The target was an L7Ae family ribosomal protein from Bacillota.

Target sequence: MLQSLKEANKVVGTKQVKRAIMHDEAKQLLIAKDAEPRIVHELVALCDERLIEVVYMDTMKELGKACGIEVSAASAAILK

Starting antibody Fv, with heavy (HC) and light (LC) chains each numbered sequentially: VH: EVQLVQSGAEVKKPGSSVKVSCKASGYTFTYHNMHWVRQAPGQGLEWIGEIIPIFDMVKYNQKFKDRATLTVDKSTSTAYMELSSLRSEDTAVYYCARLALFVTKTNRTVWGQGTLVTVSS VL: DIQMTQSPSSVSASVGDRVTITCKASQSVSDYLAWYQQKPGKSPKLLIYKTSGLQSGVPSRFSDSGSGTDFTLTISSLQPEDFATYFCQQSYSSVYTFGGGTKVEIK

The two are predicted to dock like this:
């Protein structure tokens, strides 16, 4: 599970995630429920416009660990 | 159209196990979490757990952790909930559900029709 | 676990009445709060998800308010098809929990 996402072709961090979505490079958004609501709403709206699937993680700590960065992350995107 | 179709009603004896299936159609099965919820007669709803296919991860309500097993078969787009060591208190309608946290064009809440499991001697 | 305390447990009302149902979380659930309607023998139907608003096909007489720990569902003018049981549900924590339900009955 966590190892699988660690090895995935991805970007981590809201700025990089947003850029990947805007450039049609993302196939899936991963987002933490405890991220700032403004960030969550913005990214989900962008994904809805582009029909990109959204998956929620319980916490930023859990998402960061799953991505292999050992720090919290509000979002990640799996790349095409 | 997104549909969740569950297996039929079952009558079980105390101490046995039951495995309820939930066949999904109308969407890409692995992109959405699947939840299991039960409702005893005349009672409220009780969350059993969630299977998260993209992470290959299962989360359980602590109450059910030792008796419930959630699995999926990706090739048939079917989710399963197995509950062991059944007691009369487990008599309930069991639902599978796709529970959206944000309702979007691709992410909507859908419930299965429910499966009555009756545990009696 | 985050406990959801729903009140009242039942209400007896007439067509045209305003009905208010409250739901209190034991700790903040942010905006991850949903309201469901359930009729006997049927699966729950999502009415409102706080983050997404009123669901498609749900009449505008249904509305919600609140955030964090205190939430309210309001039916502004009760109709015959609204006699049902209503549940709140939080999805903020890793363990989802539901309110105990409010049965809305004909007076």
């Amino acid at each position: 599970m966590l190892q699988s996402l660690k090895e995935a072709n991805k970007v981590v961090g809201t700025k990089q995630v947003k850029r990947a979505i805007m450039h049609d490079e993302a196939k899936q958004l991963l987002i933490a429920k405890d991220a700032e609501p403004r960030i969550v709403h913005e990214l989900v709206a962008l994904c809805d416009e582009r029909l990109i699937e959204v998956v929620y993680m319980d916490t930023m700590k859990e998402l960061g660990k799953a991505c292999g960065i050992e720090v919290s992350a509000a979002s990640a995107a799996i790349l095409k | 159209e997104v549909q969740l179709v569950q297996s039929g009603a079952e009558v079980k004896k105390p101490g046995s196990s039951v495995k309820v299936s939930c066949k999904a159609s109308g969407y890409t099965f692995t992109y959405h979490n699947m939840h299991w919820v039960r409702q005893a007669p005349g009672q409220g709803l009780e969350w059993i757990g969630e299977i998260i296919p993209i992470f290959d991860m299962v989360k359980y309500n602590q109450k059910f952790k030792d008796r419930a097993t959630l699995t999926v078969d990706k090739s048939t787009s079917t989710a399963y909930m197995e509950l062991s060591s059944l007691r009369s208190e487990d008599t309930a309608v069991y639902y599978c559900a796709r529970l959206a946290l944000f309702v979007t064009k691709t992410n909507r809440t859908v419930w299965g029709q429910g499966t009555l499991v009756t545990v009696s001697s | 676990d985050i406990q959801m305390t729903q009140s009242p447990s039942s209400v007896s009302a007439s067509v045209g009445d305003r009905v208010t149902i409250t739901c209190k979380a034991s700790q903040s659930v942010s905006d991850y709060l949903a309201w469901y309607q359930q009729k006997p023998g049927k699966s729950p139907k999502l009415l409102i998800y706080k983050t997404s608003g009123l669901q498609s096909g749900v009449p505008s007489r249904f509305s919600d308010s609140g955030s964090g720990t205190d939430f309210t569902l309001t039916i502004s003018s009760l109709q015959p098809e609204d006699f049902a049981t209503y549940f709140c549900q939080q999805s903020y924590s890793s363990v989802y929990t539901f309110g105990g339900g409010t049965k809305v009955e004909i007076k």

All structures and binding outcomes here were computed rather than measured, and experiments might show otherwise.

## Variant 1

HC F55I, D56N and T106G replaced residues touching, respectively, a hydrophobic target patch (Leu5, Leu30, Val55, Met57), target Met1 and target Leu51. The predicted effect on binding was neutral, and the starting design remained the parent. The smaller HC Ile55 still reached target Leu5 and Met57, suggesting that the ring was dispensable.

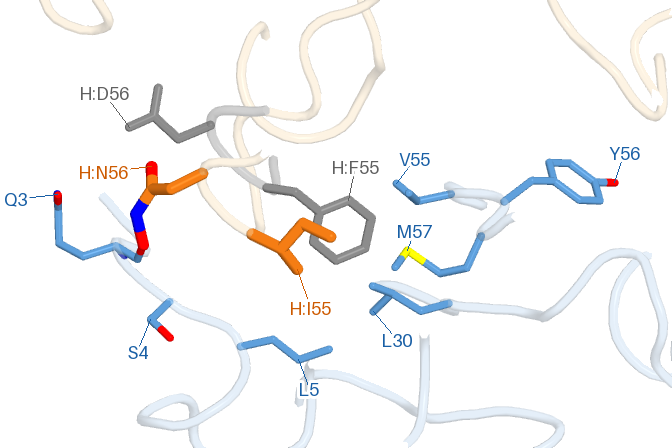
HC F55I and D56N (old side chains gray, new orange) beside target Gln3, Leu5 and Met57 (blue). The close-ups each come from a single predicted structure, whose polar contacts are dashed; a bond that most other predictions lack is treated as absent in the text.

## Variant 2

HC K59H, T104H and T106D replaced a lysine salt-bridged to target Asp58 and Glu62, and threonines against target Asp48 and Leu51. With these changes, predicted binding went down. No reliable pose emerged, but making the binder less positive near acidic residues plausibly hurt.

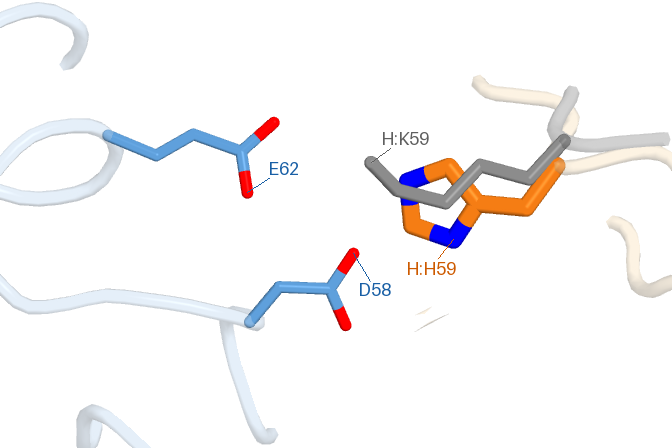
HC K59H, overlaid on the parent's pose, with target Asp58 and Glu62.

## Variant 3

HC F55I, M57K and L101D altered residues resting on the hydrophobic patch and, for HC Leu101, on target Lys33 and Tyr56. This was likely a poorer binder than the parent. Its placement was uncertain, though burying charges at nonpolar contacts is usually costly.

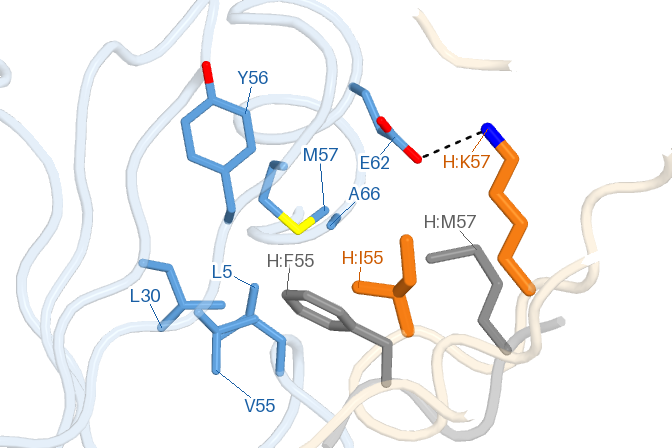
HC F55I and M57K near target Leu5, Met57 and Glu62.

## Variant 4

HC Y31F removed a hydroxyl beside target Glu53, while HC F55I and D56N revisited the patch and target Met1. The computed verdict was an equivalent binder, so the parent stayed. The HC Phe31 backbone hydrogen-bonded to target Gln28, and HC Asn56 to the backbone of target Gln3, perhaps balancing reduced packing on the patch.

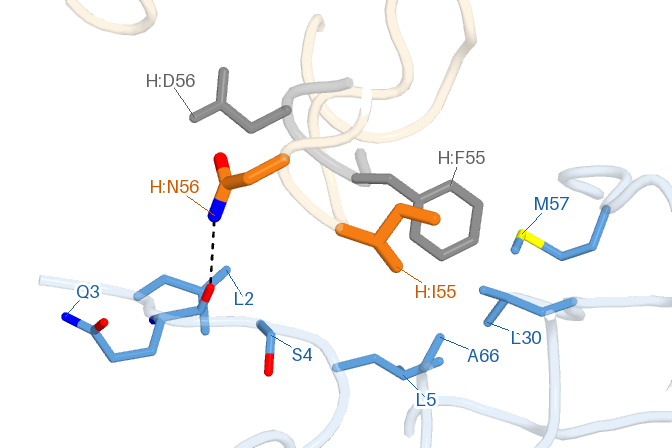
HC F55I and D56N near target Gln3, Leu5 and Met57.

## Variant 5

HC F55I, L101D and T104Y changed residues facing the patch, target Lys33 and Tyr56, and target Asp48. The prediction was strongly unfavorable, with no dependable pose. Both variants carrying HC Asp101 fared badly, which cast suspicion on that charge without isolating it.

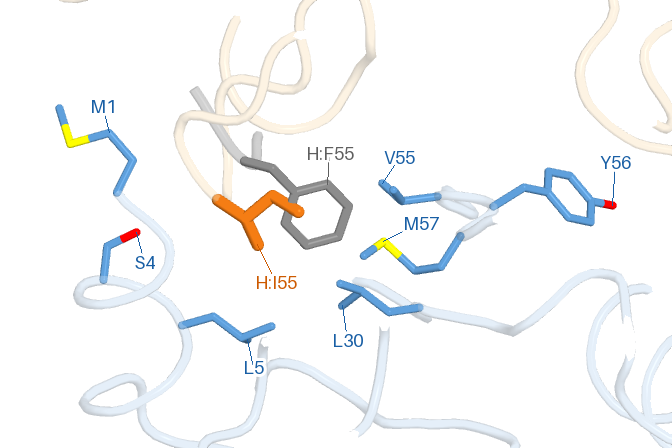
HC F55I with target Leu5, Leu30, Val55 and Met57.

## Variant 6

HC Y31Q and L101V replaced residues against target Glu53, Lys33 and Tyr56, and LC T51I replaced a threonine grazing target His41. Predicted binding went up, and this variant became the parent.

Both HC positions kept their partners. LC Ile51 packed against target His41, LC Asp31 hydrogen-bonded to it, and LC Tyr92 reached target Lys33. A closer LC fit may have helped, although no single change could be credited.

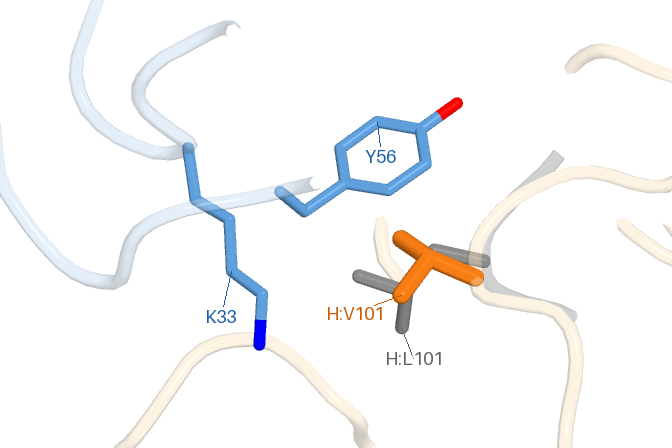
HC L101V with target Lys33 and Tyr56.

## Variant 7

HC D56I altered a residue with no stable partner, while HC T104N and LC I51L altered contacts with target Asp48 and His41. The result was likely a much poorer binder than the parent. Both contacts persisted, but HC Lys105 lost its backbone hydrogen bond to target Asp48, possibly reflecting a less suitable loop shape.

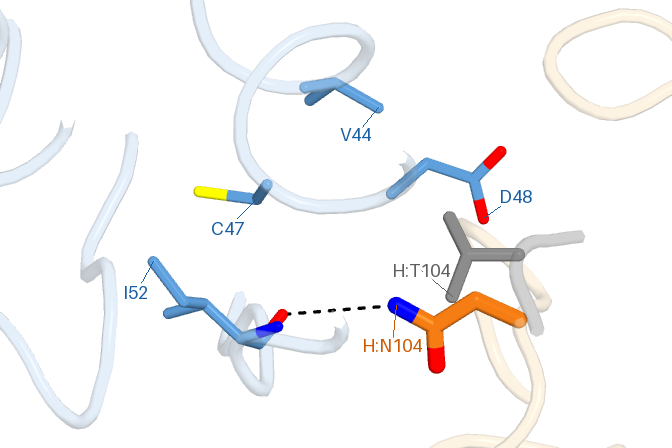
HC T104N near target Val44 and Asp48.

## Variant 8

HC D56N accompanied LC D31A and Y92F. LC Asp31 had hydrogen-bonded to target His41, and LC Tyr92 had lain against target Lys33 and Asp34. The modelled verdict was a severely impaired binder. LC Phe92 kept its packing and HC Asn56 met target Met1, but LC Ala31 lost target His41. These modest shifts did not explain so large a drop.

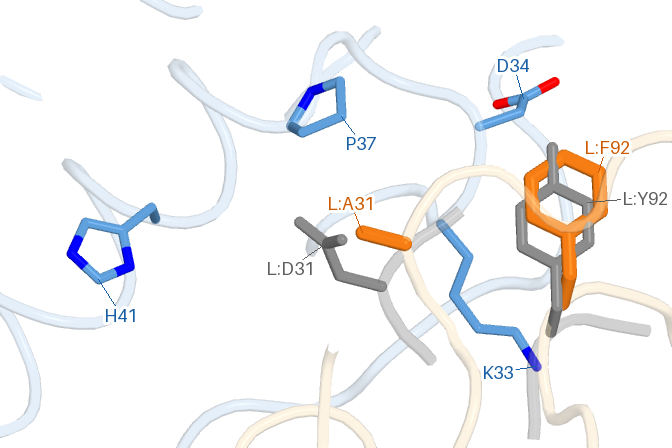
LC Y92F and D31A with target Lys33, Asp34 and His41.

## Variant 9

HC I54L, K59E and T104N changed an isoleucine skimming target Gln28 and Val55, the lysine paired with target Asp58, and the threonine on target Asp48. The computed call was strongly unfavorable. The pose was unresolved, but repulsion between HC Glu59 and target Asp58 was a plausible cause.

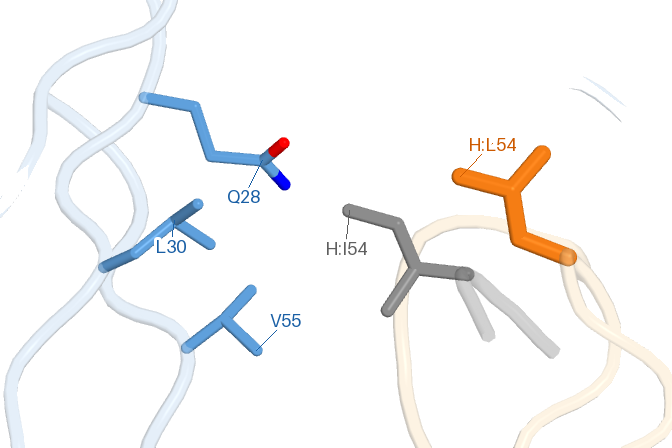
HC I54L, overlaid on the parent's pose, with target Gln28, Leu30 and Val55.

## Variant 10

HC Q31Y and V101L restored the starting residues against target Glu53, Lys33 and Tyr56, while LC I51A shortened the side chain on target His41. Expected binding fell. The HC partners were unchanged, but LC Ala51 scarcely reached target His41 and LC Tyr92 left target Lys33, apparently undoing part of the fit gained in variant 6.

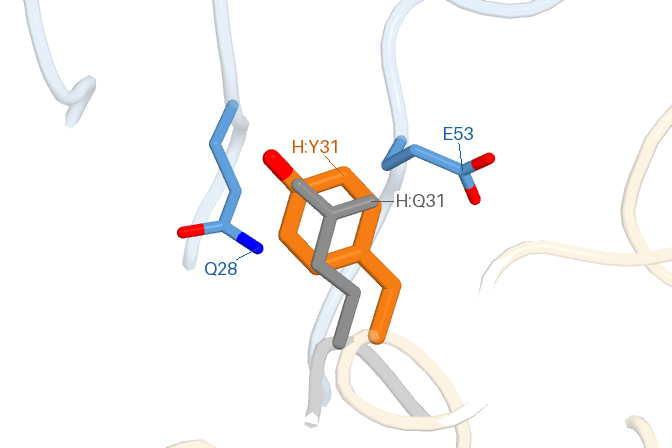
HC Q31Y with target Gln28 and Glu53.

## Variant 11

LC D31G, Y32F and I51V trimmed two residues touching target His41 and a tyrosine hydrogen-bonded to the backbone of target Lys33. This binder was likely on par with the parent, which was retained.

Those interactions disappeared, although LC Phe32 still rested on target Lys33. New hydrogen bonds from HC Gln31 and Thr106 to target Gln28 and Glu53 may have compensated. The LC contacts with target His41 therefore seemed replaceable.

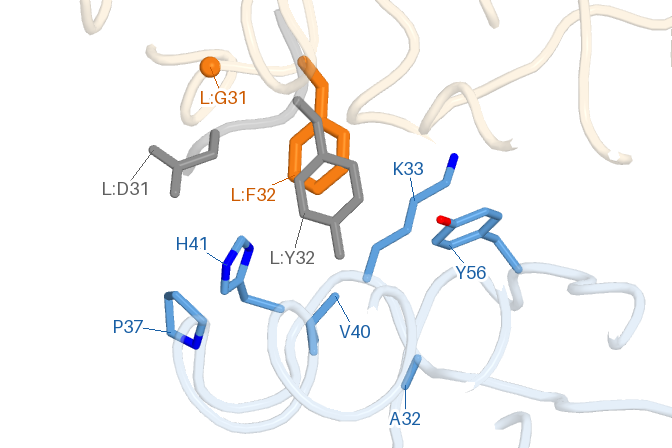
LC Y32F and D31G near target Lys33 and His41.

## Variant 12

HC F55V, K105R and N107Q came together. The phenylalanine had covered target Leu5, Val55 and Met57, the lysine had touched target Asp48 and Leu51, and the asparagine had only brushed target Val54 and Tyr56. The predicted verdict was an improved binder, which became the parent.

HC Arg105 added a salt bridge to target Asp48, and HC Gln107 hydrogen-bonded to target Glu53 and the backbone of target Val54. HC Val55 settled against target Leu5, Met57 and Ala66, while HC Ile54 gained a backbone-to-backbone hydrogen bond with target Leu5. Longer polar side chains and less bulk at the patch may both have contributed.

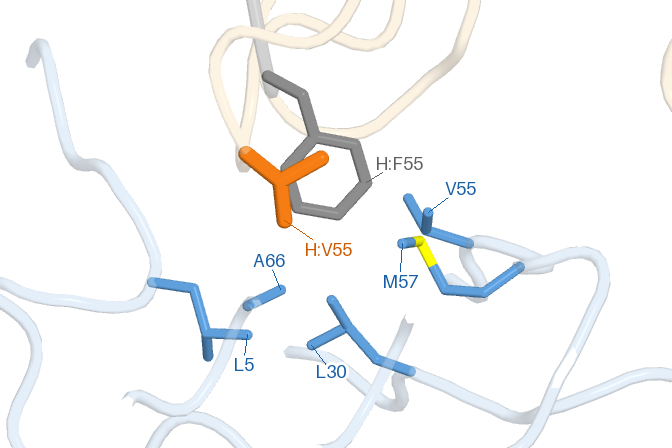
HC F55V with target Leu5, Met57 and Ala66.

## Variant 13

HC Q31N, V55W and F102M changed residues on target Gln28 and Glu53, the patch, and target His41 and Tyr56. The modelled effect was strongly unfavorable. HC Trp55 spread across target Gln3, Ser4, Leu5, Ala8 and Ile78, but HC Ile54 lost its backbone bond and HC Met102 did not reach target Tyr56. The broader contact apparently could not replace these interactions.

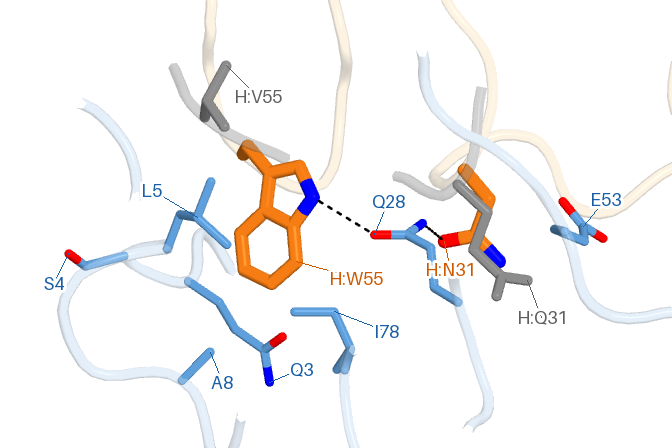
HC V55W and Q31N near target Leu5, Gln28, Glu53 and Ile78.

## Variant 14

HC R105Y and Q107K, with LC S94Y, replaced residues bonded to target Asp48, Glu53, Val54 and Asp58. Predicted binding dropped sharply. HC Tyr105 hardly met target Asp48, HC Lys107 found no lasting partner, and LC Tyr94 merely leaned on target Asp58. Losing the salt bridge and hydrogen bonds probably mattered.

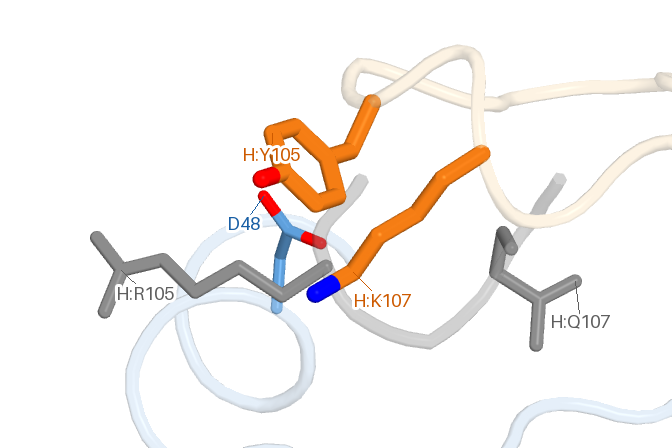
HC R105Y and Q107K with target Asp48, the parent overlaid on the variant's pose.

## Variant 15

HC I54Y, with LC S94N and Y96H, changed residues hydrogen-bonded to target Leu5, Asp58 and Lys33, respectively. The variant was likely a weaker binder than the parent. Of those bonds, only the one to target Lys33 survived, and HC Glu50 came close to target Asp58. Lost bonds and like-charge repulsion could each have contributed.

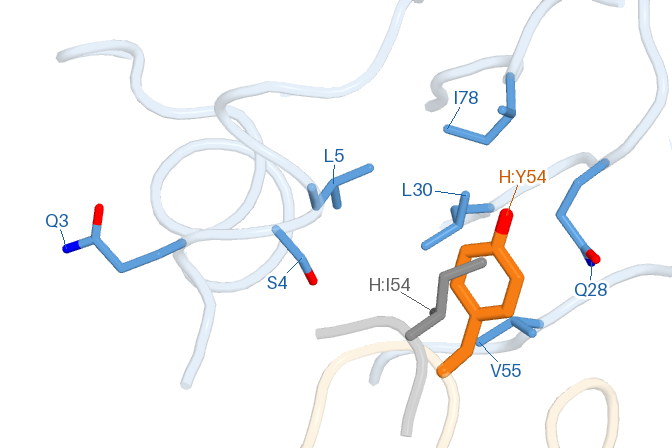
HC I54Y near target Leu5, Gln28, Val55 and Ile78.

## Variant 16

HC I54W and T104Y enlarged residues against target Gln28, Val55, Ile78 and Asp48, while LC Y32D replaced a ring on target Lys33. The computed verdict was a greatly impaired binder. Without a trustworthy pose, crowding and lost aromatic packing remained conjectures.

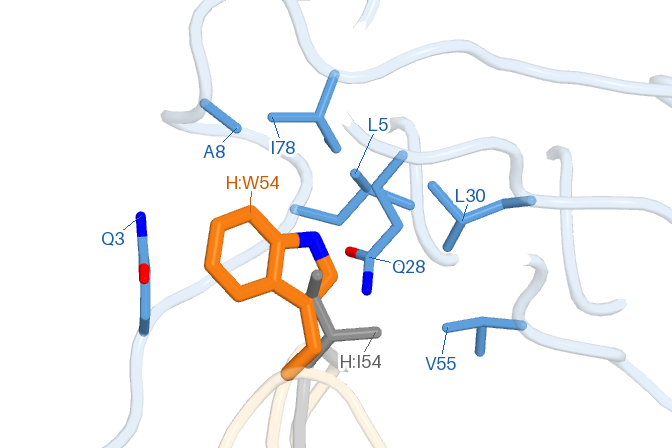
HC I54W near target Leu5, Gln28, Val55 and Ile78.

## Variant 17

HC Q31I and LC D31F replaced hydrogen-bond partners of target Gln28 and His41, and LC K50S changed a residue without persistent contact. The prediction was strongly unfavorable. HC Ile31 packed against target Gln28, and LC Phe31 against target Pro37, Val40 and His41. Meanwhile HC Thr106 and Gln107 lost their hydrogen bonds to target Glu53, suggesting that the added nonpolar contact was a poor trade.

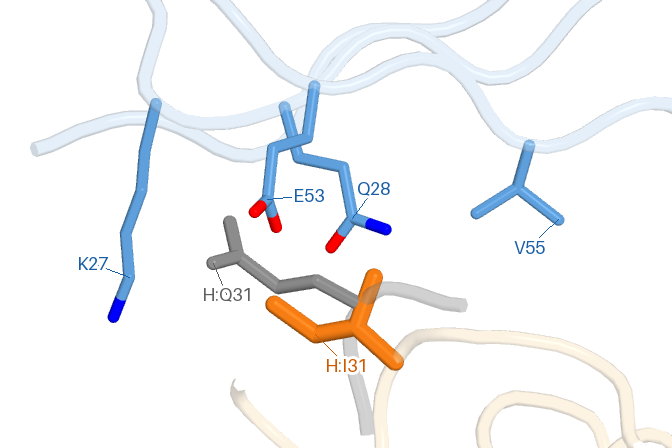
HC Q31I with target Gln28 and Glu53.

## Variant 18

HC Q31Y, R105K and Q107H changed residues bonded to target Gln28, Asp48, Glu53 and Val54. Modelled binding fell steeply. HC Tyr31 kept only packing, HC Lys105 kept its backbone bond without the salt bridge, and HC His107 just grazed target Val54. Side-chain reach and hydrogen-bond geometry seemed to matter beyond charge alone.

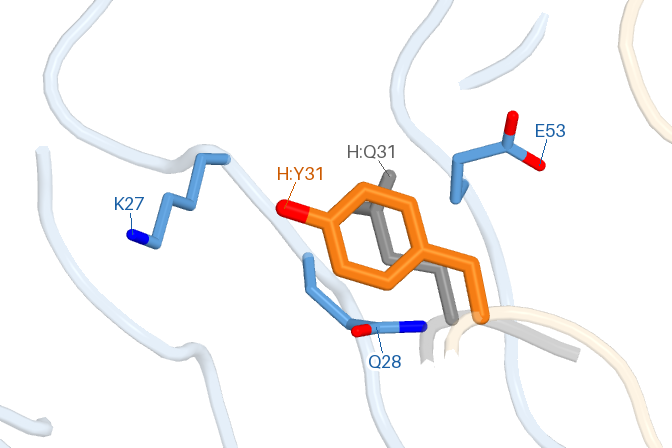
HC Q31Y with target Lys27, Gln28 and Glu53.

## What the predictions favored

Variant 12 was the best overall, carrying HC Y31Q, F55V, L101V, K105R and N107Q, plus LC T51I. It was predicted to bind far better than the starting design, with moderate confidence in its interface.

Final sequence: VH: EVQLVQSGAEVKKPGSSVKVSCKASGYTFTQHNMHWVRQAPGQGLEWIGEIIPIVDMVKYNQKFKDRATLTVDKSTSTAYMELSSLRSEDTAVYYCARLAVFVTRTQRTVWGQGTLVTVSS VL: DIQMTQSPSSVSASVGDRVTITCKASQSVSDYLAWYQQKPGKSPKLLIYKISGLQSGVPSRFSDSGSGTDFTLTISSLQPEDFATYFCQQSYSSVYTFGGGTKVEIK

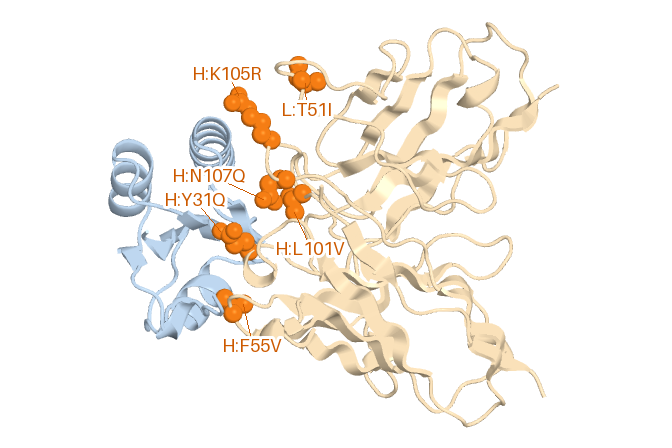
The final complex, with the target pale blue, the binder pale orange and side chains differing from the start as orange spheres.

The predictions favored positive residues opposite the target's acids: HC Lys59 at target Asp58 and Glu62, and HC Arg105 at target Asp48. They also favored hydrogen-bonding side chains, with HC Gln31 at target Gln28, HC His32, Thr106 and Gln107 around target Glu53, and LC Ser94 at target Asp58. Compact aliphatic residues suited HC 54 and 55 at the hydrophobic patch and HC 101 at target Tyr56. Aromatic rings suited HC 102, against target His41 and Tyr56, and LC 32, against target Lys33.

Because the changes came in groups, individual preferences remained inferences. The models disfavored designs with acids at HC 59 or 101, large rings at HC 54, tryptophan at HC 55, or any tested replacement of HC Thr104, as well as those that broke up the best design's polar network around target Asp48 and Glu53.